# Antibody mutations at the surface of a bacterial acylphosphatase

The starting design was an antibody Fv modelled against a bacterial acylphosphatase, with its heavy chain (HC) lying mainly on a helical surface and its light chain (LC) on the neighbouring strands.

Target: MTTAIHCLVRGQVQGVGYRAWCQGEAVTRGLSGWVRNRQSGDVETVLAGPSDIVNEMLAALWSGPAGASVSAVEGTPTEERPRGDFHVRPTV

Starting design: VH: QVQLVQSGAEVKKPGASVKVSCKASGYTFTTYMMHWVRQAPGQGLEWMGRIIPGSGNTKYAPRLQDRVTMTRDTSTSTVYMELSSLRSEDTAVYYCARQNYEGIDYWGQGTTVTVSS VL: DVVMTQSPLSLPVTLGQPASISCKSSQSLSYMNGYASLNWFQQRPGQSPRRLIYWGSYRDSGVPDRFSGSGSGTDFTLKISRVEAEDVGVYYCMQDSDEPFTFGQGTRLEIK

Here is the predicted structure of the unmutated complex.
Amino acid sequence: MTTAIHCLVRGQVQGVGYRAWCQGEAVTRGLSGWVRNRQSGDVETVLAGPSDIVNEMLAALWSGPAGASVSAVEGTPTEERPRGDFHVRPTV
Amino acid sequence: QVQLVQSGAEVKKPGASVKVSCKASGYTFTTYMMHWVRQAPGQGLEWMGRIIPGSGNTKYAPRLQDRVTMTRDTSTSTVYMELSSLRSEDTAVYYCARQNYEGIDYWGQGTTVTVSS
Amino acid sequence: DVVMTQSPLSLPVTLGQPASISCKSSQSLSYMNGYASLNWFQQRPGQSPRRLIYWGSYRDSGVPDRFSGSGSGTDFTLKISRVEAEDVGVYYCMQDSDEPFTFGQGTRLEIK
């Protein structure tokens, strides 16, 4: 039961250590994927792995690191199939 | 199989508090968010808030923020919702509901709370 | 808060005929990839809600194919192609785009 989910995280989520926190949480859980800032102010991430672990990570995204104020997490399926580690990507 | 089993019906007086439990089974308790939703008699559904059982992190509906507390016990796979300063308009069926990455997917059987003089 | 408005609130239907329920949101629920943060639940008399549709149009496991969801932006529709006796109950739309999550008022479906 493996899935890949594309997420947009809205709120006060940039400039609060969100990407580093997200990478750390994903690595701890053994998830593949990536995280980046968007110029809109959103954080964007792709999470790939066992579906129950992806669910746990999705719940964590709603919390975020201590300085974040998350108002929405938009998770949808993606055809992207990242492999290996979990990376921080450049802002777009 | 996923099950959410809630505590039994409660009758309370105005000004009292109520604490409803929701015991989860059939899945890894800490990996899914848990919501509380209530339904007054003959009325629609009202989201009360949610808890992330792994961390204990909570978010409450603004209307209820100052009266609701949600907690969990990971050793018994149980979430709790406590509502204080009860009023007659808090008479409702209270549901726990699990969320996966698609959305809310399973509901408890509901707990009737009646607030009467 | 995102306001969810259902119509009609009462829907008497003849067995075997189609039924259609509208749900409108006060802000767009659409994602950039065509999915939407819009769910439909069925609540049979005396029962807990049951999920029918998620992401605007995706039927949940075990839901008969006579149920379908459609729409985008602020306008969504639940359709039942041929109403059966077991379909009696109240239908709710719900948005899970922004906290607090909010529900429509409900549509009571009855057999006339």

Numbering runs sequentially along each chain and follows no antibody convention. Every structure and binding outcome here was computed rather than measured.

HC Thr31, Tyr32 and Tyr101 gathered around target Asn55 and Glu56, while HC Met33 and Ile52 covered target Ala59 and Trp62. LC Glu99 and Phe101 closed in on the same tryptophan. Along the strands, LC Tyr35 and Trp55 lay against target Thr76 and Pro77, and LC Ser97 and Asp98 engaged target Arg10.

## HC Gly54 to Lys

HC Gly54, in CDR-H2, had no persistent contact with the target. Introduced into the starting design, lysine produced a gain in predicted binding. It lay against target Glu56 and formed a salt bridge with it, which probably outweighed the repulsion from nearby target Arg29. This became the best design so far.

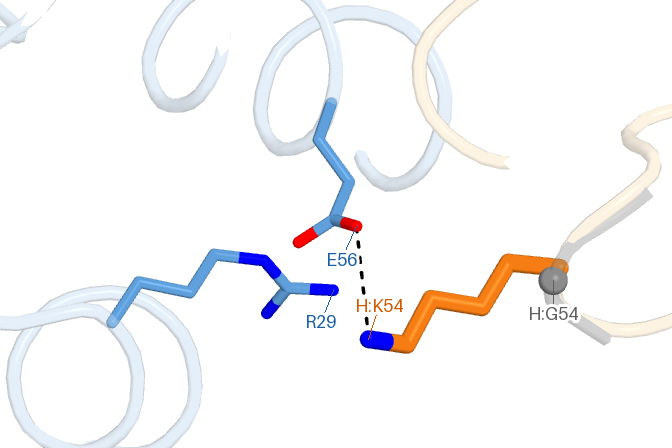
HC Gly54 to Lys beside target Arg29 and Glu56, with the old residue in gray, the new one in orange and the target's residues in blue. In every panel, a dashed line is a polar contact in that particular model; only those that persist from model to model count as bonds in the text.

## LC Glu99 to Leu

LC Glu99, in CDR-L3, rested on target Trp62 and shared a main-chain hydrogen bond with target Ser71. In this binder, leucine sharply reduced predicted binding. It still touched the tryptophan, but the hydrogen bond was gone. Glutamate apparently offered something beyond packing, perhaps a charge that suited the loop's surroundings, and it was retained.

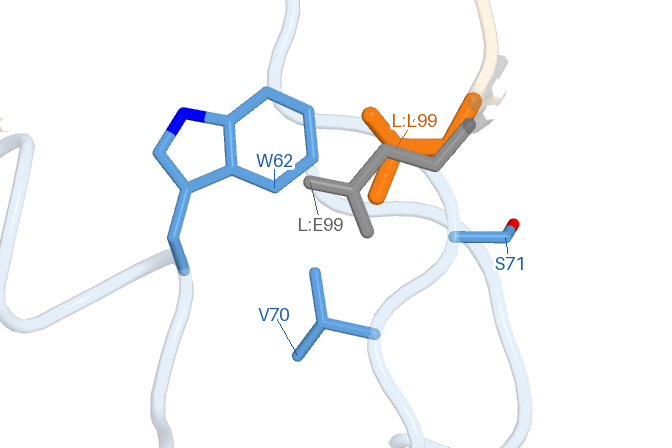
LC Glu99 to Leu, with target Trp62, Val70 and Ser71.

## LC Tyr35 to Asn

LC Tyr35, in CDR-L1, covered target Thr76 and Pro77. Against the best design so far, the asparagine variant lost heavily on predicted affinity. Asparagine hydrogen-bonded to target Thr76 but gave up the packing on both residues. Broad aromatic rings sit well against proline, and a small amide probably could not replace that surface, even with new contacts forming elsewhere.

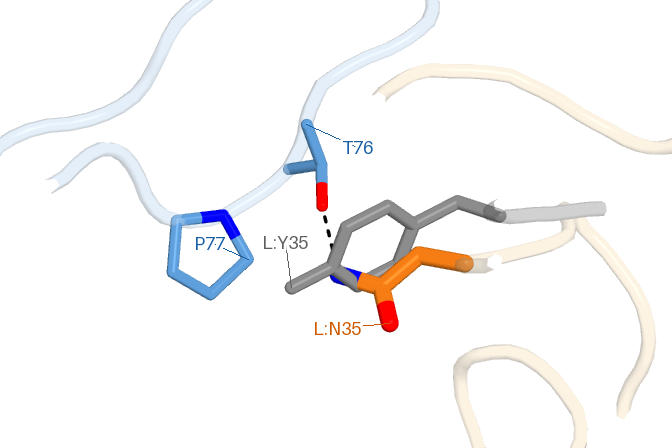
LC Tyr35 to Asn, with target Thr76 and Pro77.

## LC Trp55 to Ile

From CDR-L2, LC Trp55 pressed on target Thr76 and Pro77 and hydrogen-bonded to the backbone of target Gly75. Carrying isoleucine, the binder was predicted to bind far worse than the best design so far. The complex could not be placed reliably, so its contacts are unknown. Isoleucine lacks both the flat face and the NH donor of an indole, and either might have mattered.

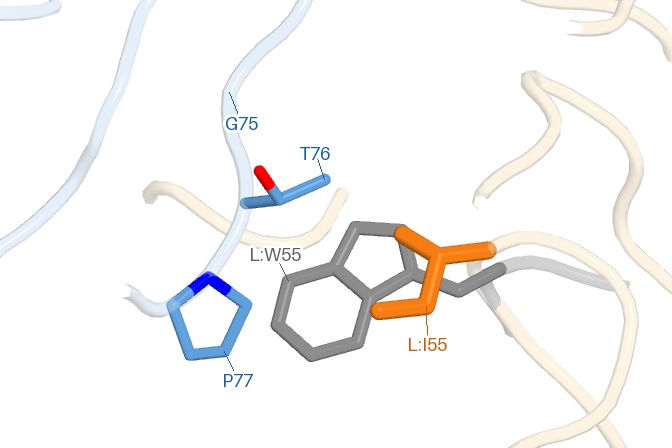
LC Trp55 to Ile, with target Gly75, Thr76 and Pro77.

## HC Tyr101 to Asn

HC Tyr101, in CDR-H3, lay against target Ile5 and Asn55, with a backbone hydrogen bond to the latter. Mutating it to asparagine produced a loss in predicted binding. The shorter side chain only grazed target Ile5, Asn55, Leu58 and Gly75, and HC Tyr32 lost a hydrogen bond to target Asp52. The ring had probably been filling the partly hydrophobic space between helix and sheet.

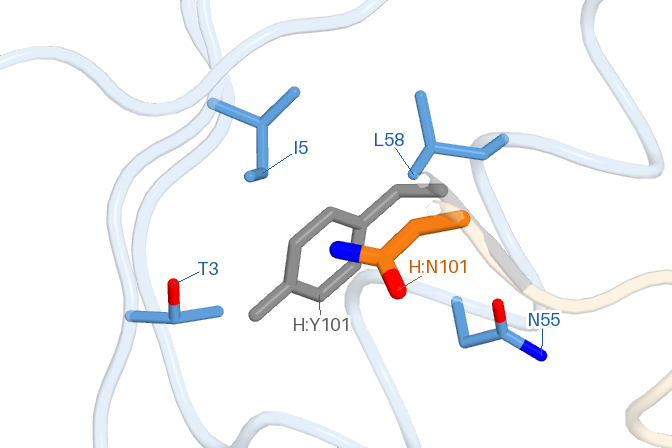
HC Tyr101 to Asn, with target Thr3, Ile5, Asn55 and Leu58.

## HC Gln99 to Leu

HC Gln99, also in CDR-H3, merely brushed target Trp62. Leucine here did not appreciably alter predicted binding. It made no lasting target contact, and the neighbouring interface showed a mix of gains and losses. The position seemed to contribute little directly with either residue, and glutamine stayed.

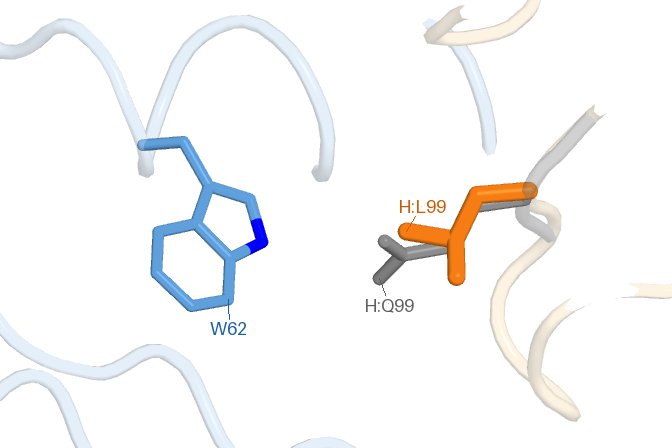
HC Gln99 to Leu, with target Trp62.

## HC Arg50 to Tyr

HC Arg50, in CDR-H2, also made only glancing contact with target Trp62. Against the best design so far, the tyrosine variant lost by a wide margin on predicted affinity. No dependable binding geometry emerged, and the arginine's faint contact does not explain so large an effect. It may have supported the surrounding loops, or a rigid ring may have crowded them.

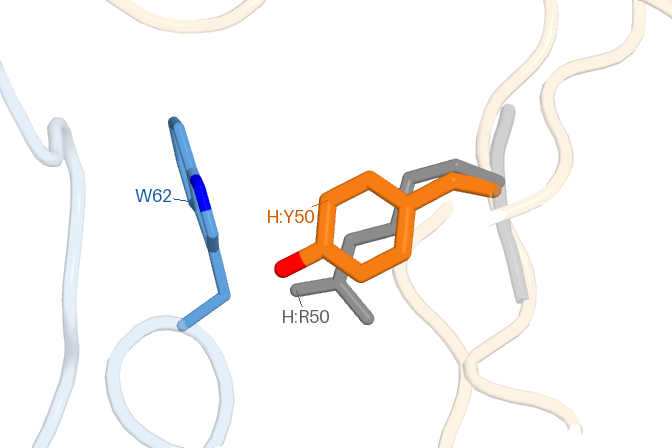
HC Arg50 to Tyr, with target Trp62.

## HC Asn57 to Leu

HC Asn57, further along CDR-H2, sat against Ser63 in a target loop. With leucine there, the binder was expected to bind worse than the best design so far. Leucine kept that contact, but HC Thr31 and Tyr32 lost interactions with target Asp52, and HC Ile52 came off target Ala59. An amide probably suited the serine hydroxyl better and helped seat the HC.

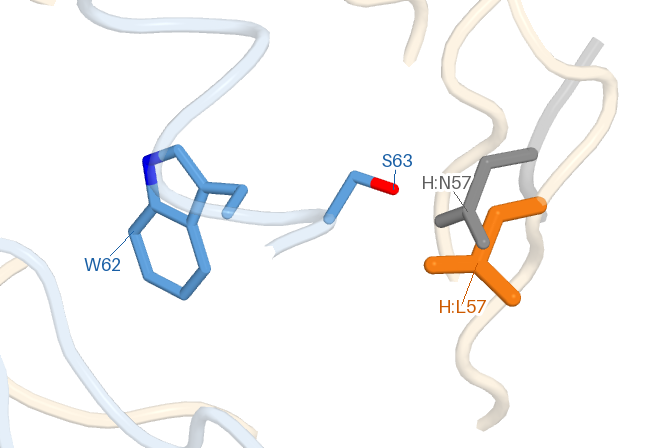
HC Asn57 to Leu, with target Trp62 and Ser63.

## LC Tyr35 to His

LC Tyr35, still lying over target Thr76 and Pro77, was next mutated to histidine. This produced a large loss in predicted binding, and the model gave no trustworthy pose. Taken with the asparagine design, the result suggests that this patch needed tyrosine's larger, more hydrophobic surface, and that aromaticity alone was insufficient.

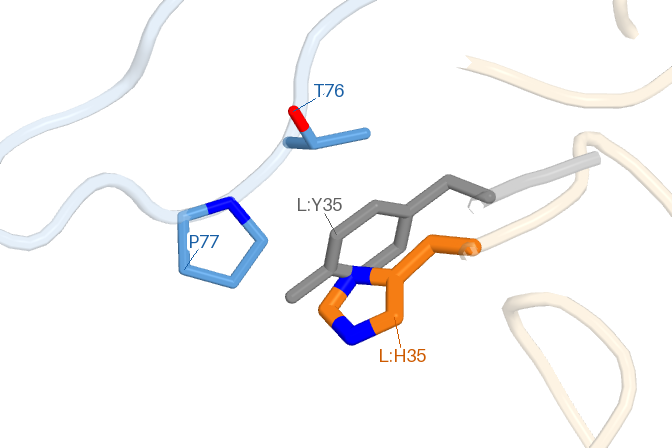
LC Tyr35 to His, with target Thr76 and Pro77.

## HC Tyr101 to Arg

HC Tyr101, the ring against target Ile5 and Asn55, was replaced by arginine. In this binder, the mutation greatly reduced predicted binding and left the pose uncertain. Arginine has ample reach, but like asparagine it is strongly polar, and it was probably a poor substitute for a ring beside target Ile5 and Leu58.

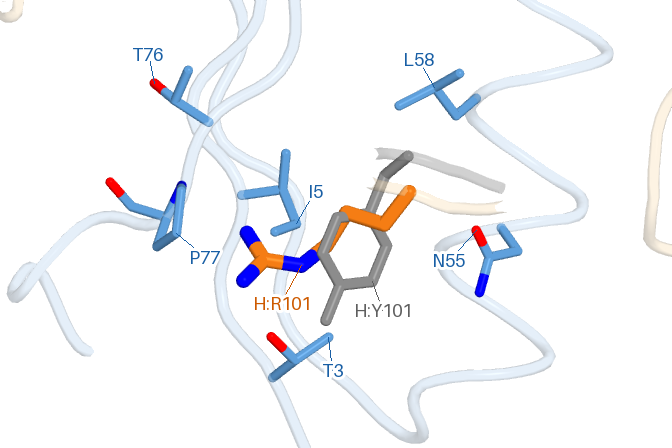
HC Tyr101 to Arg, laid onto the earlier design's pose, with target Thr3, Ile5, Asn55, Leu58, Thr76 and Pro77.

## LC Asp98 to Arg

LC Asp98, in CDR-L3, formed a salt bridge with target Arg10. Against the best design so far, the arginine variant won on predicted affinity. The local contacts do not explain this, since like charges now sat close together and LC Ser97 lost its hydrogen bonds to target Arg10. LC Tyr31, however, gained packing and hydrogen bonds with target His6, so a shift along the sheet may have repaid the cost. The mutation was carried forward with HC Lys54.

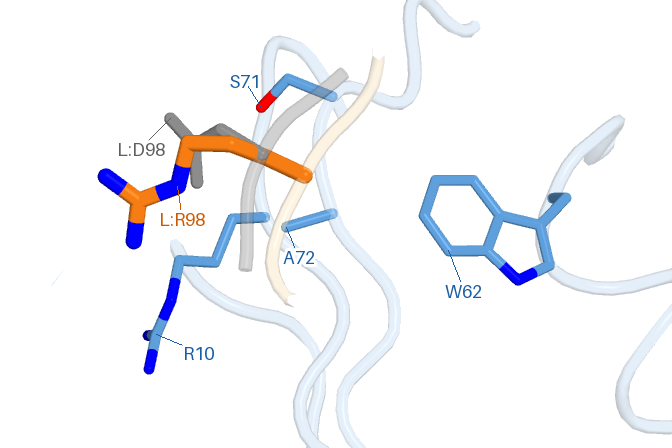
LC Asp98 to Arg, with target Arg10, Trp62, Ser71 and Ala72.

## HC Lys54 to Asp

HC Lys54 was paired with target Glu56, close to target Arg29. Carrying aspartate instead, the binder was predicted to bind worse than the best design so far. A carboxylate now faced the glutamate, and the LC lost hydrogen bonds to target His6 and Glu74. Target Glu56 thus seemed to set the charge preference here, and lysine was kept.

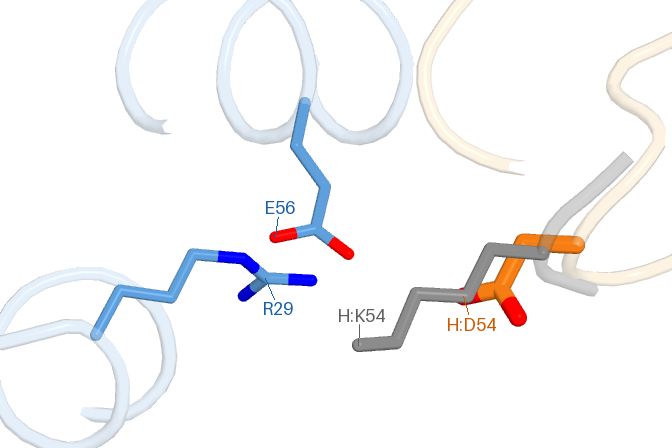
HC Lys54 to Asp, with target Arg29 and Glu56.

## LC Glu99 to Arg

LC Glu99 still touched target Trp62 and the backbone of target Ser71. Introduced into the best design so far, arginine produced a steep loss in predicted binding. Yet it preserved both contacts and added a hydrogen bond to the backbone of target Val70. Elsewhere, HC Tyr101 lost contact with target Leu58, and LC Ser37 its hydrogen bond to target Glu74. These changes hardly account for so large a drop, but leucine and arginine both removed the carboxylate, which points to a role for the acid itself.

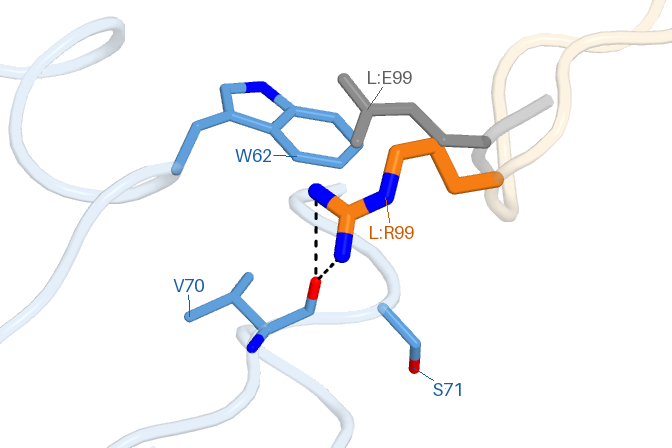
LC Glu99 to Arg, with target Trp62, Val70 and Ser71.

## HC Thr31 to Ser

HC Thr31, in CDR-H1, leaned on target Glu56 and shared a main-chain hydrogen bond with it. In this binder, serine strongly boosted predicted binding. It kept that bond, settled against target Asp52 and hydrogen-bonded to its backbone. HC Thr28 and Tyr32 also gained contacts with that aspartate, although HC Lys54 lost its salt bridge and HC Tyr101 its packing on target Leu58. Removing a methyl group probably let the loop sit closer to this part of the helix. Serine was carried forward.

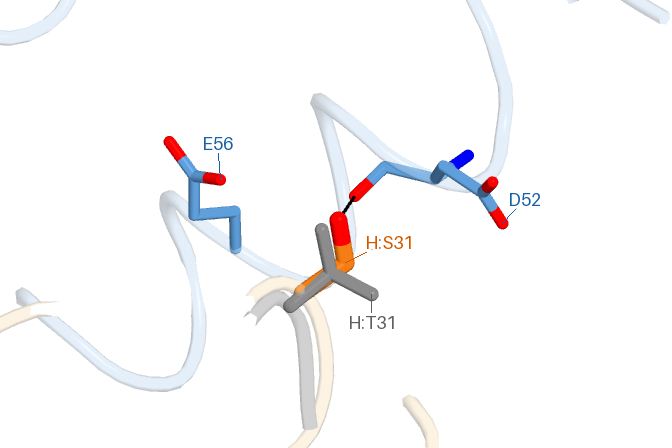
HC Thr31 to Ser, with target Asp52 and Glu56.

## LC Ser37 to Phe

LC Ser37, in CDR-L1, hydrogen-bonded to target Glu74. Against the best design so far, the phenylalanine variant came out ahead on predicted affinity. The ring spread across target Glu74, Gly75 and Thr76, and LC Trp55 gained packing on that threonine. Glycine leaves a strand's backbone accessible, and covering it was probably worth more than the lost hydrogen bond. This mutation was kept.

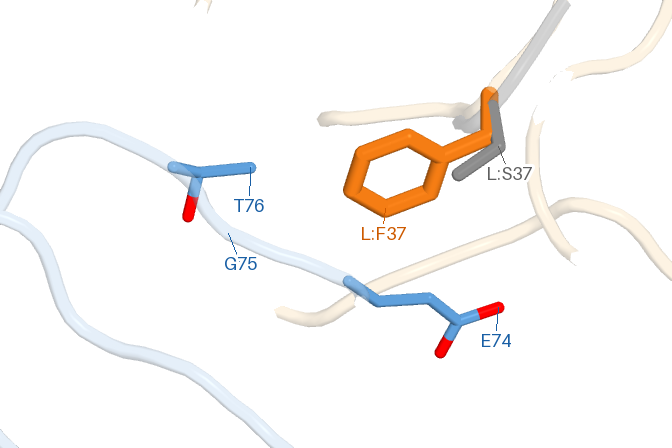
LC Ser37 to Phe, with target Glu74, Gly75 and Thr76.

## The best design and what the predictions favor

The best design overall combined HC Thr31 to Ser, HC Gly54 to Lys, LC Ser37 to Phe and LC Asp98 to Arg. It was predicted to bind far better than the starting design, with a confidently modelled interface.

Best design: VH: QVQLVQSGAEVKKPGASVKVSCKASGYTFTSYMMHWVRQAPGQGLEWMGRIIPKSGNTKYAPRLQDRVTMTRDTSTSTVYMELSSLRSEDTAVYYCARQNYEGIDYWGQGTTVTVSS VL: DVVMTQSPLSLPVTLGQPASISCKSSQSLSYMNGYAFLNWFQQRPGQSPRRLIYWGSYRDSGVPDRFSGSGSGTDFTLKISRVEAEDVGVYYCMQDSREPFTFGQGTRLEIK

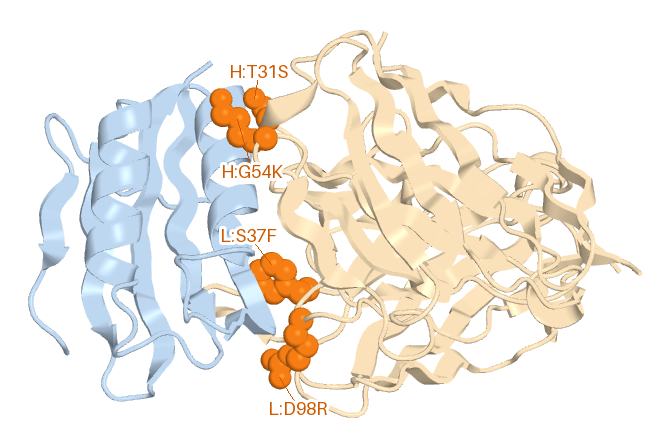
The whole final complex, with the target in pale blue, the binder in pale orange and the side chains that differ from the start as orange spheres.

Over the target strand from Glu74 to Pro77, the predictions favor broad aromatic side chains: LC Tyr35, Phe37 and Trp55, with LC Tyr31 alongside. They also favor tyrosine at HC 101, between helix and sheet. Target Trp62 stayed covered by HC Met33 and LC Phe101, though neither was varied.

Along the acidic stretch of target helix at Asp52 and Glu56, they favor a small serine at HC 31 and lysine over glycine or aspartate at HC 54. Beside target Ser63, they prefer polar asparagine to leucine at HC 57. At LC 98 they prefer arginine, which in the final model paired with target Glu74 despite the nearby target Arg10.

The changes to avoid, on these predictions, are smaller or more polar replacements for LC Tyr35, LC Trp55 and HC Tyr101, and an acid facing target Glu56. LC Glu99 and HC Arg50 are also best retained, since their replacements cost far more predicted affinity than their contacts would suggest.